Q: The target is the plasmid maintenance system killer protein from Pasteurellaceae.

Target sequence: MIMHFACPDTKRFFNGERFVRFISCERLAIRKLQQLNAATSLEFLTKLPNNKLETTLYNHVSYYNLKINEQWSLLFLWDHNSPTDVKLVDMKEV

Starting minibinder sequence: SEDEKILNYLKIAVDNPGDDYTIEEMKTAFSYIGPETQRRVLIYTYERRKGKEELWEALLKVAASN

Here is the predicted structure of the unmutated complex.
């Protein structure tokens, strides 16, 4: 289960609020967020088809990176067997 | 529980067939839960099997191979 979100927009988006800036990735981003919310281990995420888990430096911290498409990714940390600090990020702005 | 988290994910996928969820994703997630939780998913999927019998049969095969 996602323990907390890094920004309010990602939390509102996960809870069903629509955002114009997310519309191009909306369906896939919601699916990946639901996978992340179900994850009991990092292995669960890596074993699902079409998932690749990488690491990315963001604000001088090494985040896990679950790719959505060429522009969007889910960045998160892993603590107490749960995803934390979750955010949907435009990788063109990173 | 950890099984409950995966159970909830599987229920969402069963309720939204043919969208972004694949049988292979469902089989993979299903293999991570224990037999009692697997039985609950099989019941849930069976009750909603119309038009998606292939999914129920695939999950049943996974359960039988344990």

A: All structures and outcomes here are computed predictions, not measurements, and real binding may differ.

Q: What does Y32→F do in the binder's second helix?

A: It scores far above the start and becomes the running best. Tyrosine lies against target F44 and K47; phenylalanine keeps both and adds target E43. The ring probably suits this patch better without its polar hydroxyl. Elsewhere, binder D20 gains a salt bridge to target R27.

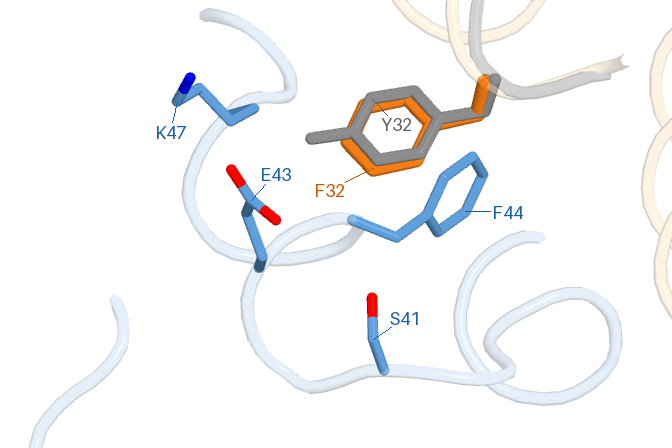
Y32→F, with the old side chain gray, the new one orange, and target S41, E43, F44 and K47 blue. Here and below, any dashes link polar atoms that lie close in one sampled model; the discussion ignores those that don't recur across predictions.

Q: How about K5→W + E24→I, in the first and second helices?

A: The mutant scores level with the running best, so neither edit is kept. Tryptophan retains lysine's contacts with target M1 and A38 but loses T40. Isoleucine rests against target P49, which glutamate only grazes. The added hydrophobic surface brings no net benefit.

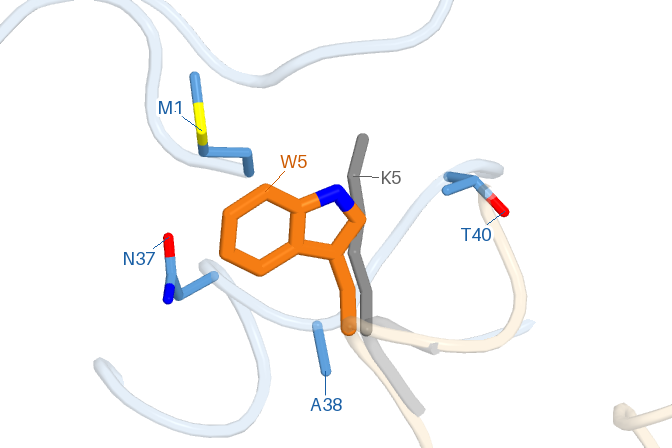
K5→W beside target M1, N37, A38 and T40.

Q: And E24→I alone?

A: That is expected to hurt, and E24 stays. Isoleucine again makes closer contact with target P49, while binder D20 loses its salt bridge to target R27. The contacts don't explain why the edit fares worse alone than alongside K5→W.

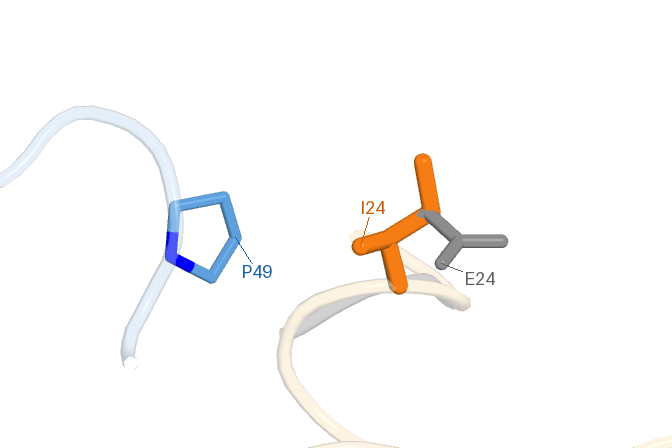
E24→I next to target P49.

Q: What happens with E2→K + A13→L in the first helix, together with E25→K in the second?

A: The combination is predicted to be very damaging, leaving no reliable binding arrangement. In the running best, binder E2 touches target T40, binder A13 brushes target R31, and binder E25 pairs with that arginine and hydrogen-bonds to target Q35. A lysine facing the arginine plausibly causes repulsion, though its effect isn't isolated.

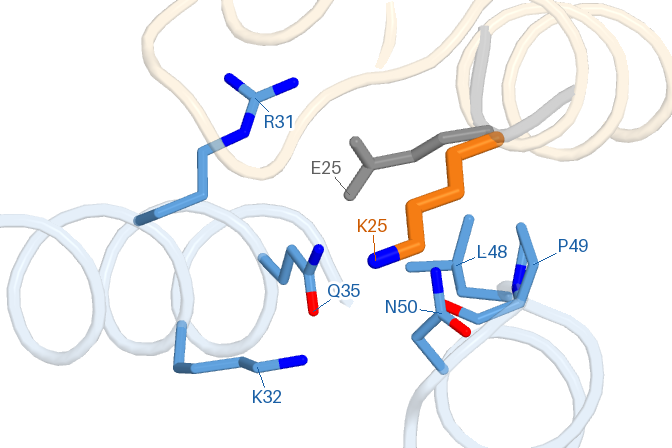
E25→K, overlaid on the earlier design's pose, with target R31, K32, Q35, L48, P49 and N50.

Q: What about I6→Y + T28→F, one in each of those helices?

A: This mutant scores far below the running best, and its placement on the target is uncertain. Binder I6 normally sits against target F44, and binder T28 against target K47 and L48. Aromatic rings may be too bulky at one or both sites.

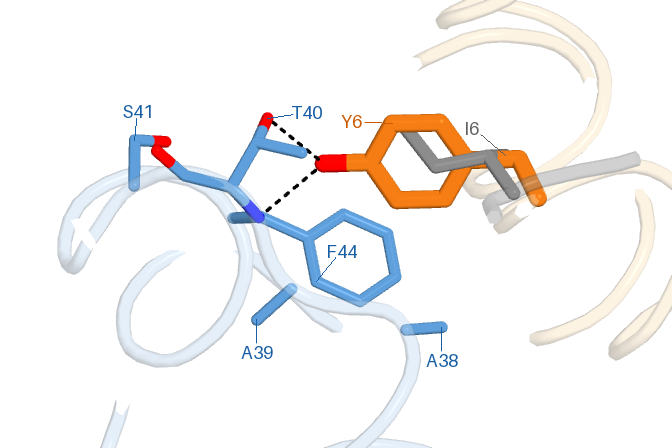
I6→Y among target A38, A39, T40, S41 and F44.

Q: How does Y21→E + F32→N fare?

A: It is expected to hurt badly, and no dependable complex emerges. Binder Y21, in the loop between the helices, only skims target R31, whereas binder F32 covers target E43, F44 and K47. Trading that ring for a small polar amide seems the likelier cause, but either edit could contribute.

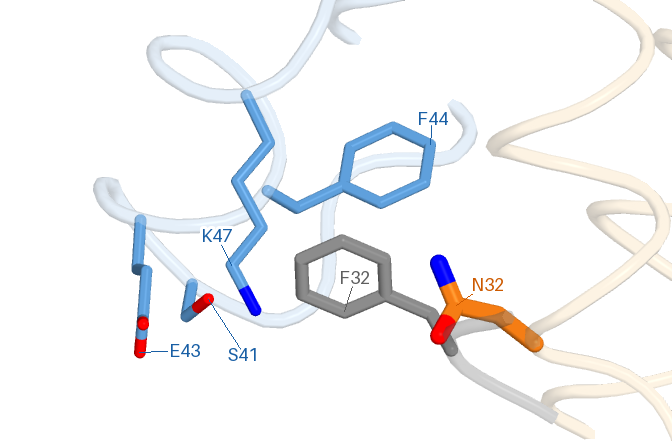
F32→N with target S41, E43, F44 and K47.

Q: What comes of E2→P + A13→Q in the first helix?

A: The pair scores above the running best, and both edits are carried forward. Proline keeps the contact with target T40 and sits at the helix's start, where its rigid ring is generally accommodated. Glutamine reaches farther than alanine and hydrogen-bonds to target Q34, although binder E25 loses its bond to target Q35. Neither edit can take sole credit.

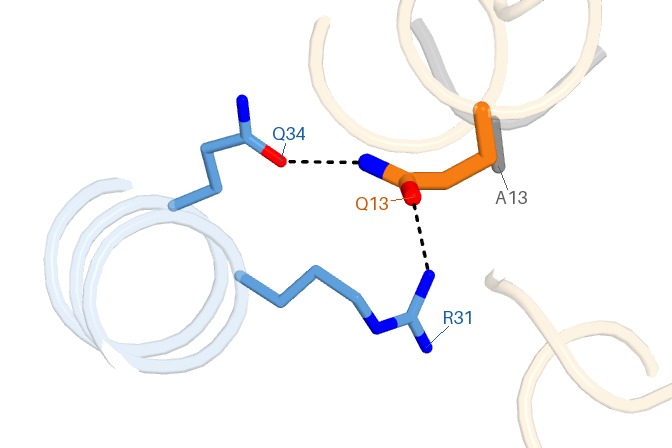
A13→Q near target R31 and Q34.

Q: And E24→Y + T28→Y + F32→W, all in the second helix?

A: Together they are predicted to be damaging. Binder Y24 leans on target P49, and binder Y28 adds target F44 and P49 to threonine's contacts, but binder W32 gives up target K47. Binder E25 shifts from target P49 toward K32, Q35 and L48, and binder D20 loses its salt bridge. The larger rings seem to rearrange the interface without improving its fit.

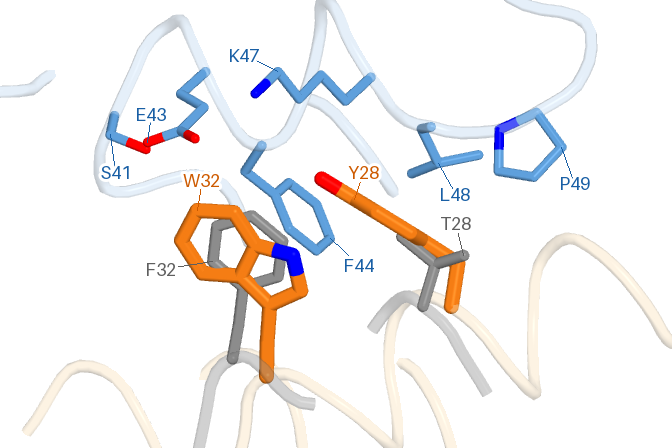
T28→Y + F32→W with target S41, E43, F44, K47, L48 and P49.

Q: What is the prediction for Y21→N + E25→K + F32→Y?

A: It scores far below the running best and cannot be placed with confidence. Binder Y21 has little contact to lose, but the other edits reverse the charge facing target R31 and restore the hydroxyl near target F44. Tyrosine at binder position 32 is already disfavored on its own, and charge repulsion may compound that.

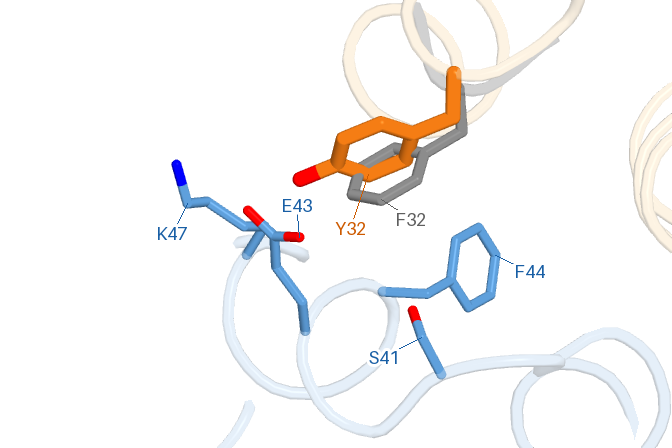
F32→Y, superimposed on the earlier design's pose, with target S41, E43, F44 and K47.

Q: What about Y9→L + Y21→Q + E25→H, spanning both helices and the loop?

A: These are expected to hurt greatly. Leucine keeps binder Y9's contacts with target Q34, Q35 and A38 and adds F44, but loses the hydrogen bond to Q35. Glutamine settles against target R31, while histidine exchanges the salbridge to R31 for contact with target L48 and a bond to P49's backbone. Binder Q13 and D20 lose their polar links too, suggesting that new packing cannot replace this network.

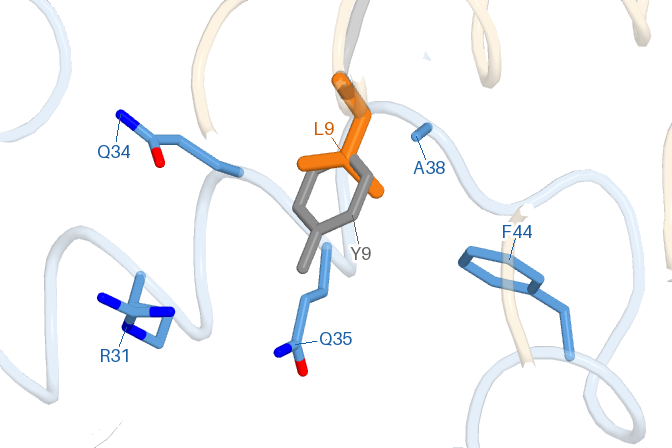
Y9→L among target R31, Q34, Q35, A38 and F44.

Q: What does G18→E do in the loop?

A: It is predicted to be tolerated, with no gain, and isn't adopted. Glycine has no consistent partner, and glutamate just reaches target R27. Binder D20 meanwhile loses its salt bridge to that arginine and its backbone hydrogen bond to target R31, at no evident net cost.

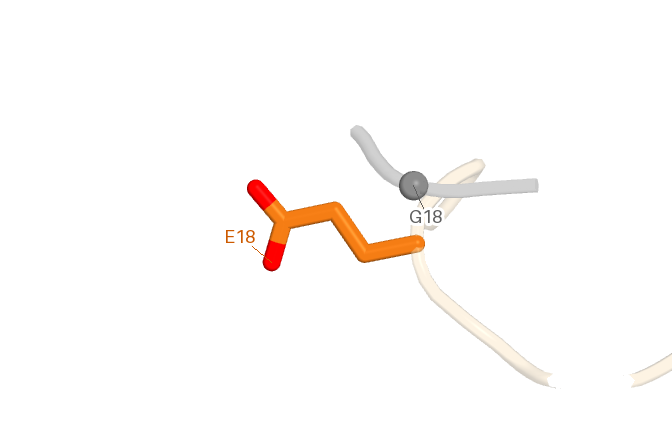
G18→E, with no target residue near enough to be drawn.

Q: And D20→W, in the same loop?

A: The mutant scores about the same, so the running best stands. Aspartate's salt bridge to target R27 and backbone bond to R31 give way to tryptophan lying across target R27, L28 and R31. An aromatic ring can stack against arginine, which may compensate. The negative charge here appears dispensable.

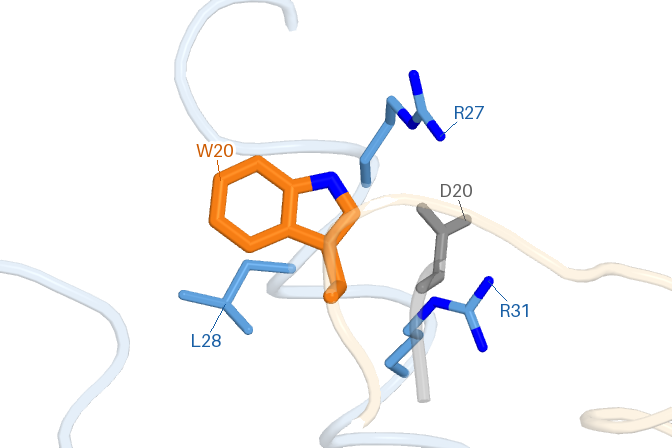
D20→W beside target R27, L28 and R31.

Q: How does K5→R in the first helix compare?

A: It is predicted to be neutral, and lysine remains. Arginine preserves the charge but leaves target M1 and A38 to touch T40 and hydrogen-bond to the backbones of target A39 and N81. Binder D20 loses its backbone bond to target R31, so gains and losses may cancel.

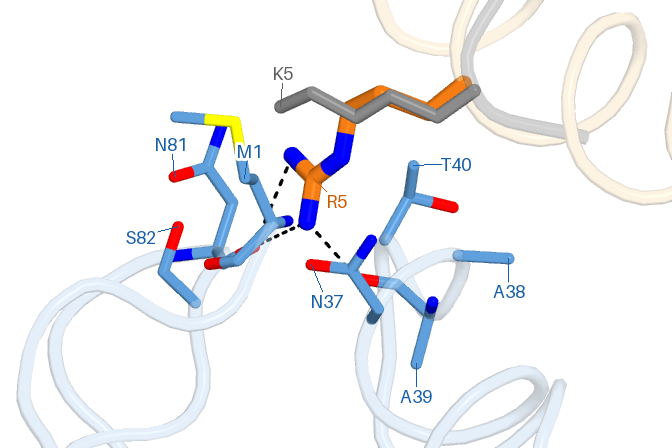
K5→R with target M1, A38, A39, T40 and N81 among its neighbors.

Q: What about I6→F?

A: This single edit is predicted to be highly damaging. Isoleucine fits against target F44, whereas phenylalanine leaves the binder without a trustworthy position. Both are hydrophobic, so shape probably matters: a ring seems too large here, consistent with the earlier mutant containing I6→Y.

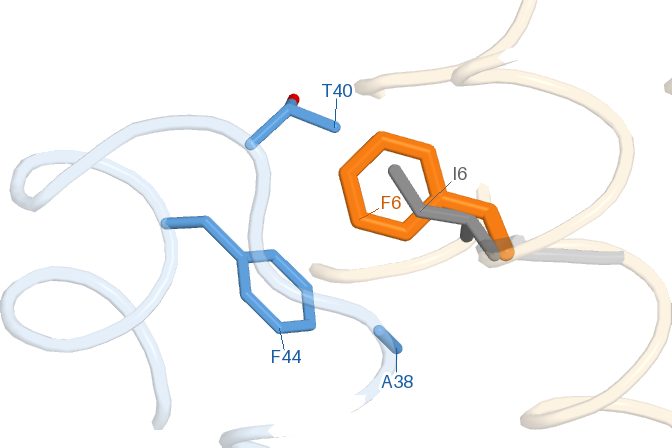
I6→F near target A38, T40 and F44.

Q: What happens to the loop with G18→E + D19→L + D20→G?

A: The set is predicted to be advantageous and becomes the running best. Binder positions 18 and 19 previously have no stable partners; now E18 makes a backbone hydrogen bond to target R27, and binder L19 meets target I30 and makes a backbone bond to target R31. Binder G20 gives up the salt bridge but keeps its backbone bond to R31. Binder E25 also gains a salt bridge to target K32, and binder T28 reaches target P49. Glycine's flexibility may let the loop settle closer, though that contribution isn't isolated.

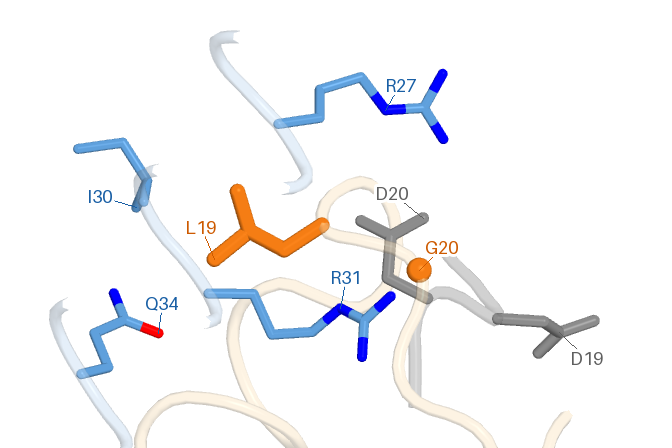
D19→L + D20→G with target R27, I30, R31 and Q34.

Q: And P2→A + Y9→N in the first helix?

A: That mutant scores far below the running best, with no convincing docked structure. Binder P2 ordinarily touches target T40, while binder Y9 spans target Q34, Q35 and A38 and hydrogen-bonds to Q35. Asparagine is probably too short to do the tyrosine's job, although losing proline could also matter.

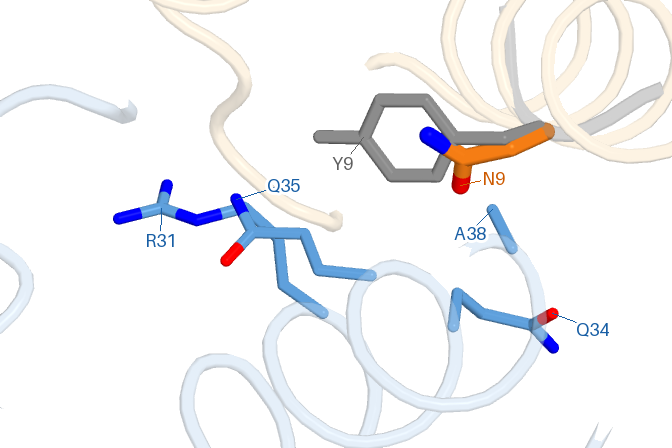
Y9→N beside target R31, Q34, Q35 and A38.

Q: What does T28→V do in the second helix?

A: It is predicted to be tolerated, but offers no advantage, so threonine stays. Valine has nearly the same shape and meets the same target residues, K47, L48 and P49, which suggests the hydroxyl is unnecessary. Binder E25 loses its bridge to target K32 without apparent penalty.

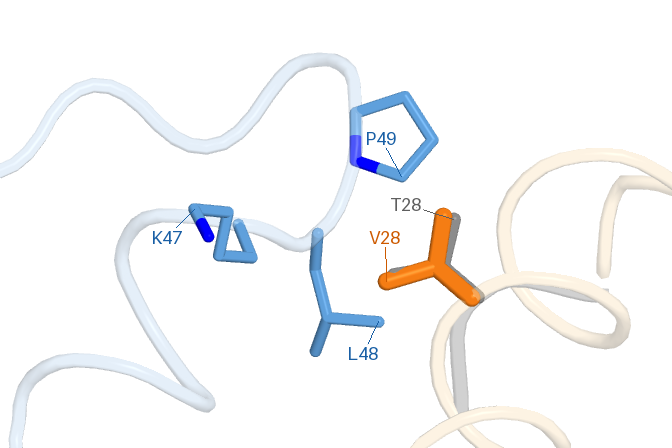
T28→V against target K47, L48 and P49.

Q: How about Y9→L by itself?

A: It is expected to hurt. Leucine again contacts target Q34, Q35, A38 and F44 but cannot supply tyrosine's hydrogen bond to Q35. Binder E24 also loses contact with target P49, and binder E25 its bridge to target K32. This partly polar site seems to prefer a ring carrying a hydroxyl.

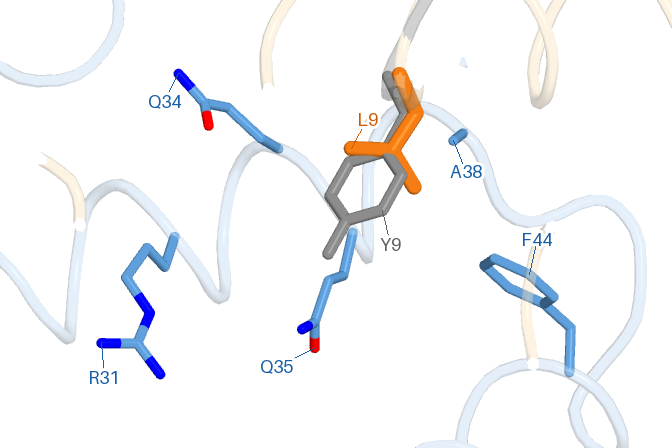
Y9→L with target R31, Q34, Q35, A38 and F44.

Q: And K5→N + G20→D, in the first helix and the loop?

A: The pair scores below the running best. Asparagine holds only target A38, losing lysine's reach to M1 and T40. Aspartate restores the salt bridge to target R27 and keeps the backbone bond to R31, while binder E25 loses its bridge to target K32. Either the shorter side chain at position 5 or a stiffer loop might be responsible.

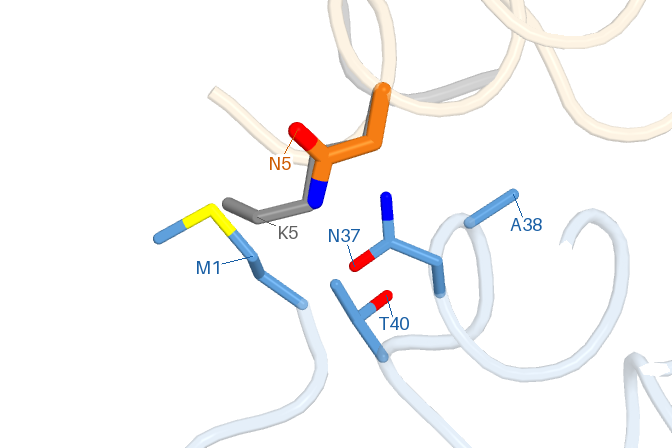
K5→N near target M1, N37, A38 and T40.

Q: Which design is best overall?

A: The one carrying E2→P + A13→Q + G18→E + D19→L + D20→G + Y32→F. It scores far above the start, and its interface is predicted with confidence.

Its sequence: SPDEKILNYLKIQVDNPELGYTIEEMKTAFSFIGPETQRRVLIYTYERRKGKEELWEALLKVAASN

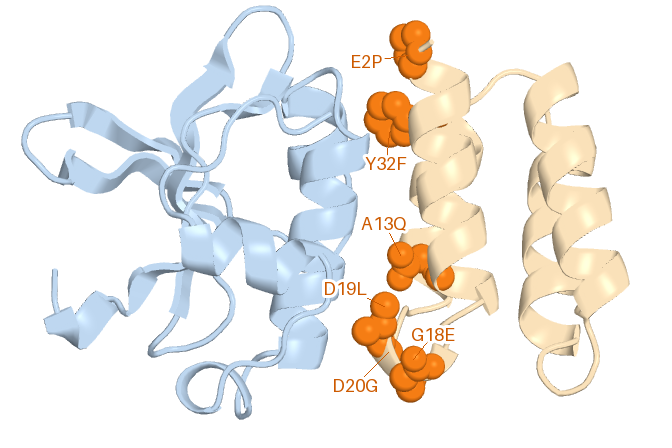
The whole final complex, with the target pale blue, the binder pale orange, and side chains that differ from the start as orange spheres.

Q: What does this target want from a binder?

A: The predictions favor closely fitted hydrophobic side chains around target F44: binder I6, A29 and F32, with phenylalanine over tyrosine the clearest single gain. Beside them, a compact threonine or valine at binder position 28 suits target K47, L48 and P49.

On the polar side, they favor binder Y9 bonding to target Q35 and an acidic binder E25 facing target R31 and K32. Binder Q13 bonding to target Q34 also fits, as does a loop that makes backbone bonds to target R27 and R31 and lays leucine on target I30. Support for E25, Q13 and that loop comes only from combined edits.

The predictions disfavor an aromatic ring at binder position 6 and replacing the tyrosine at 9. Less directly, they warn against lysine at 25 and crowding the second helix with large rings. An extra contact or salt bridge does not by itself mean stronger predicted binding.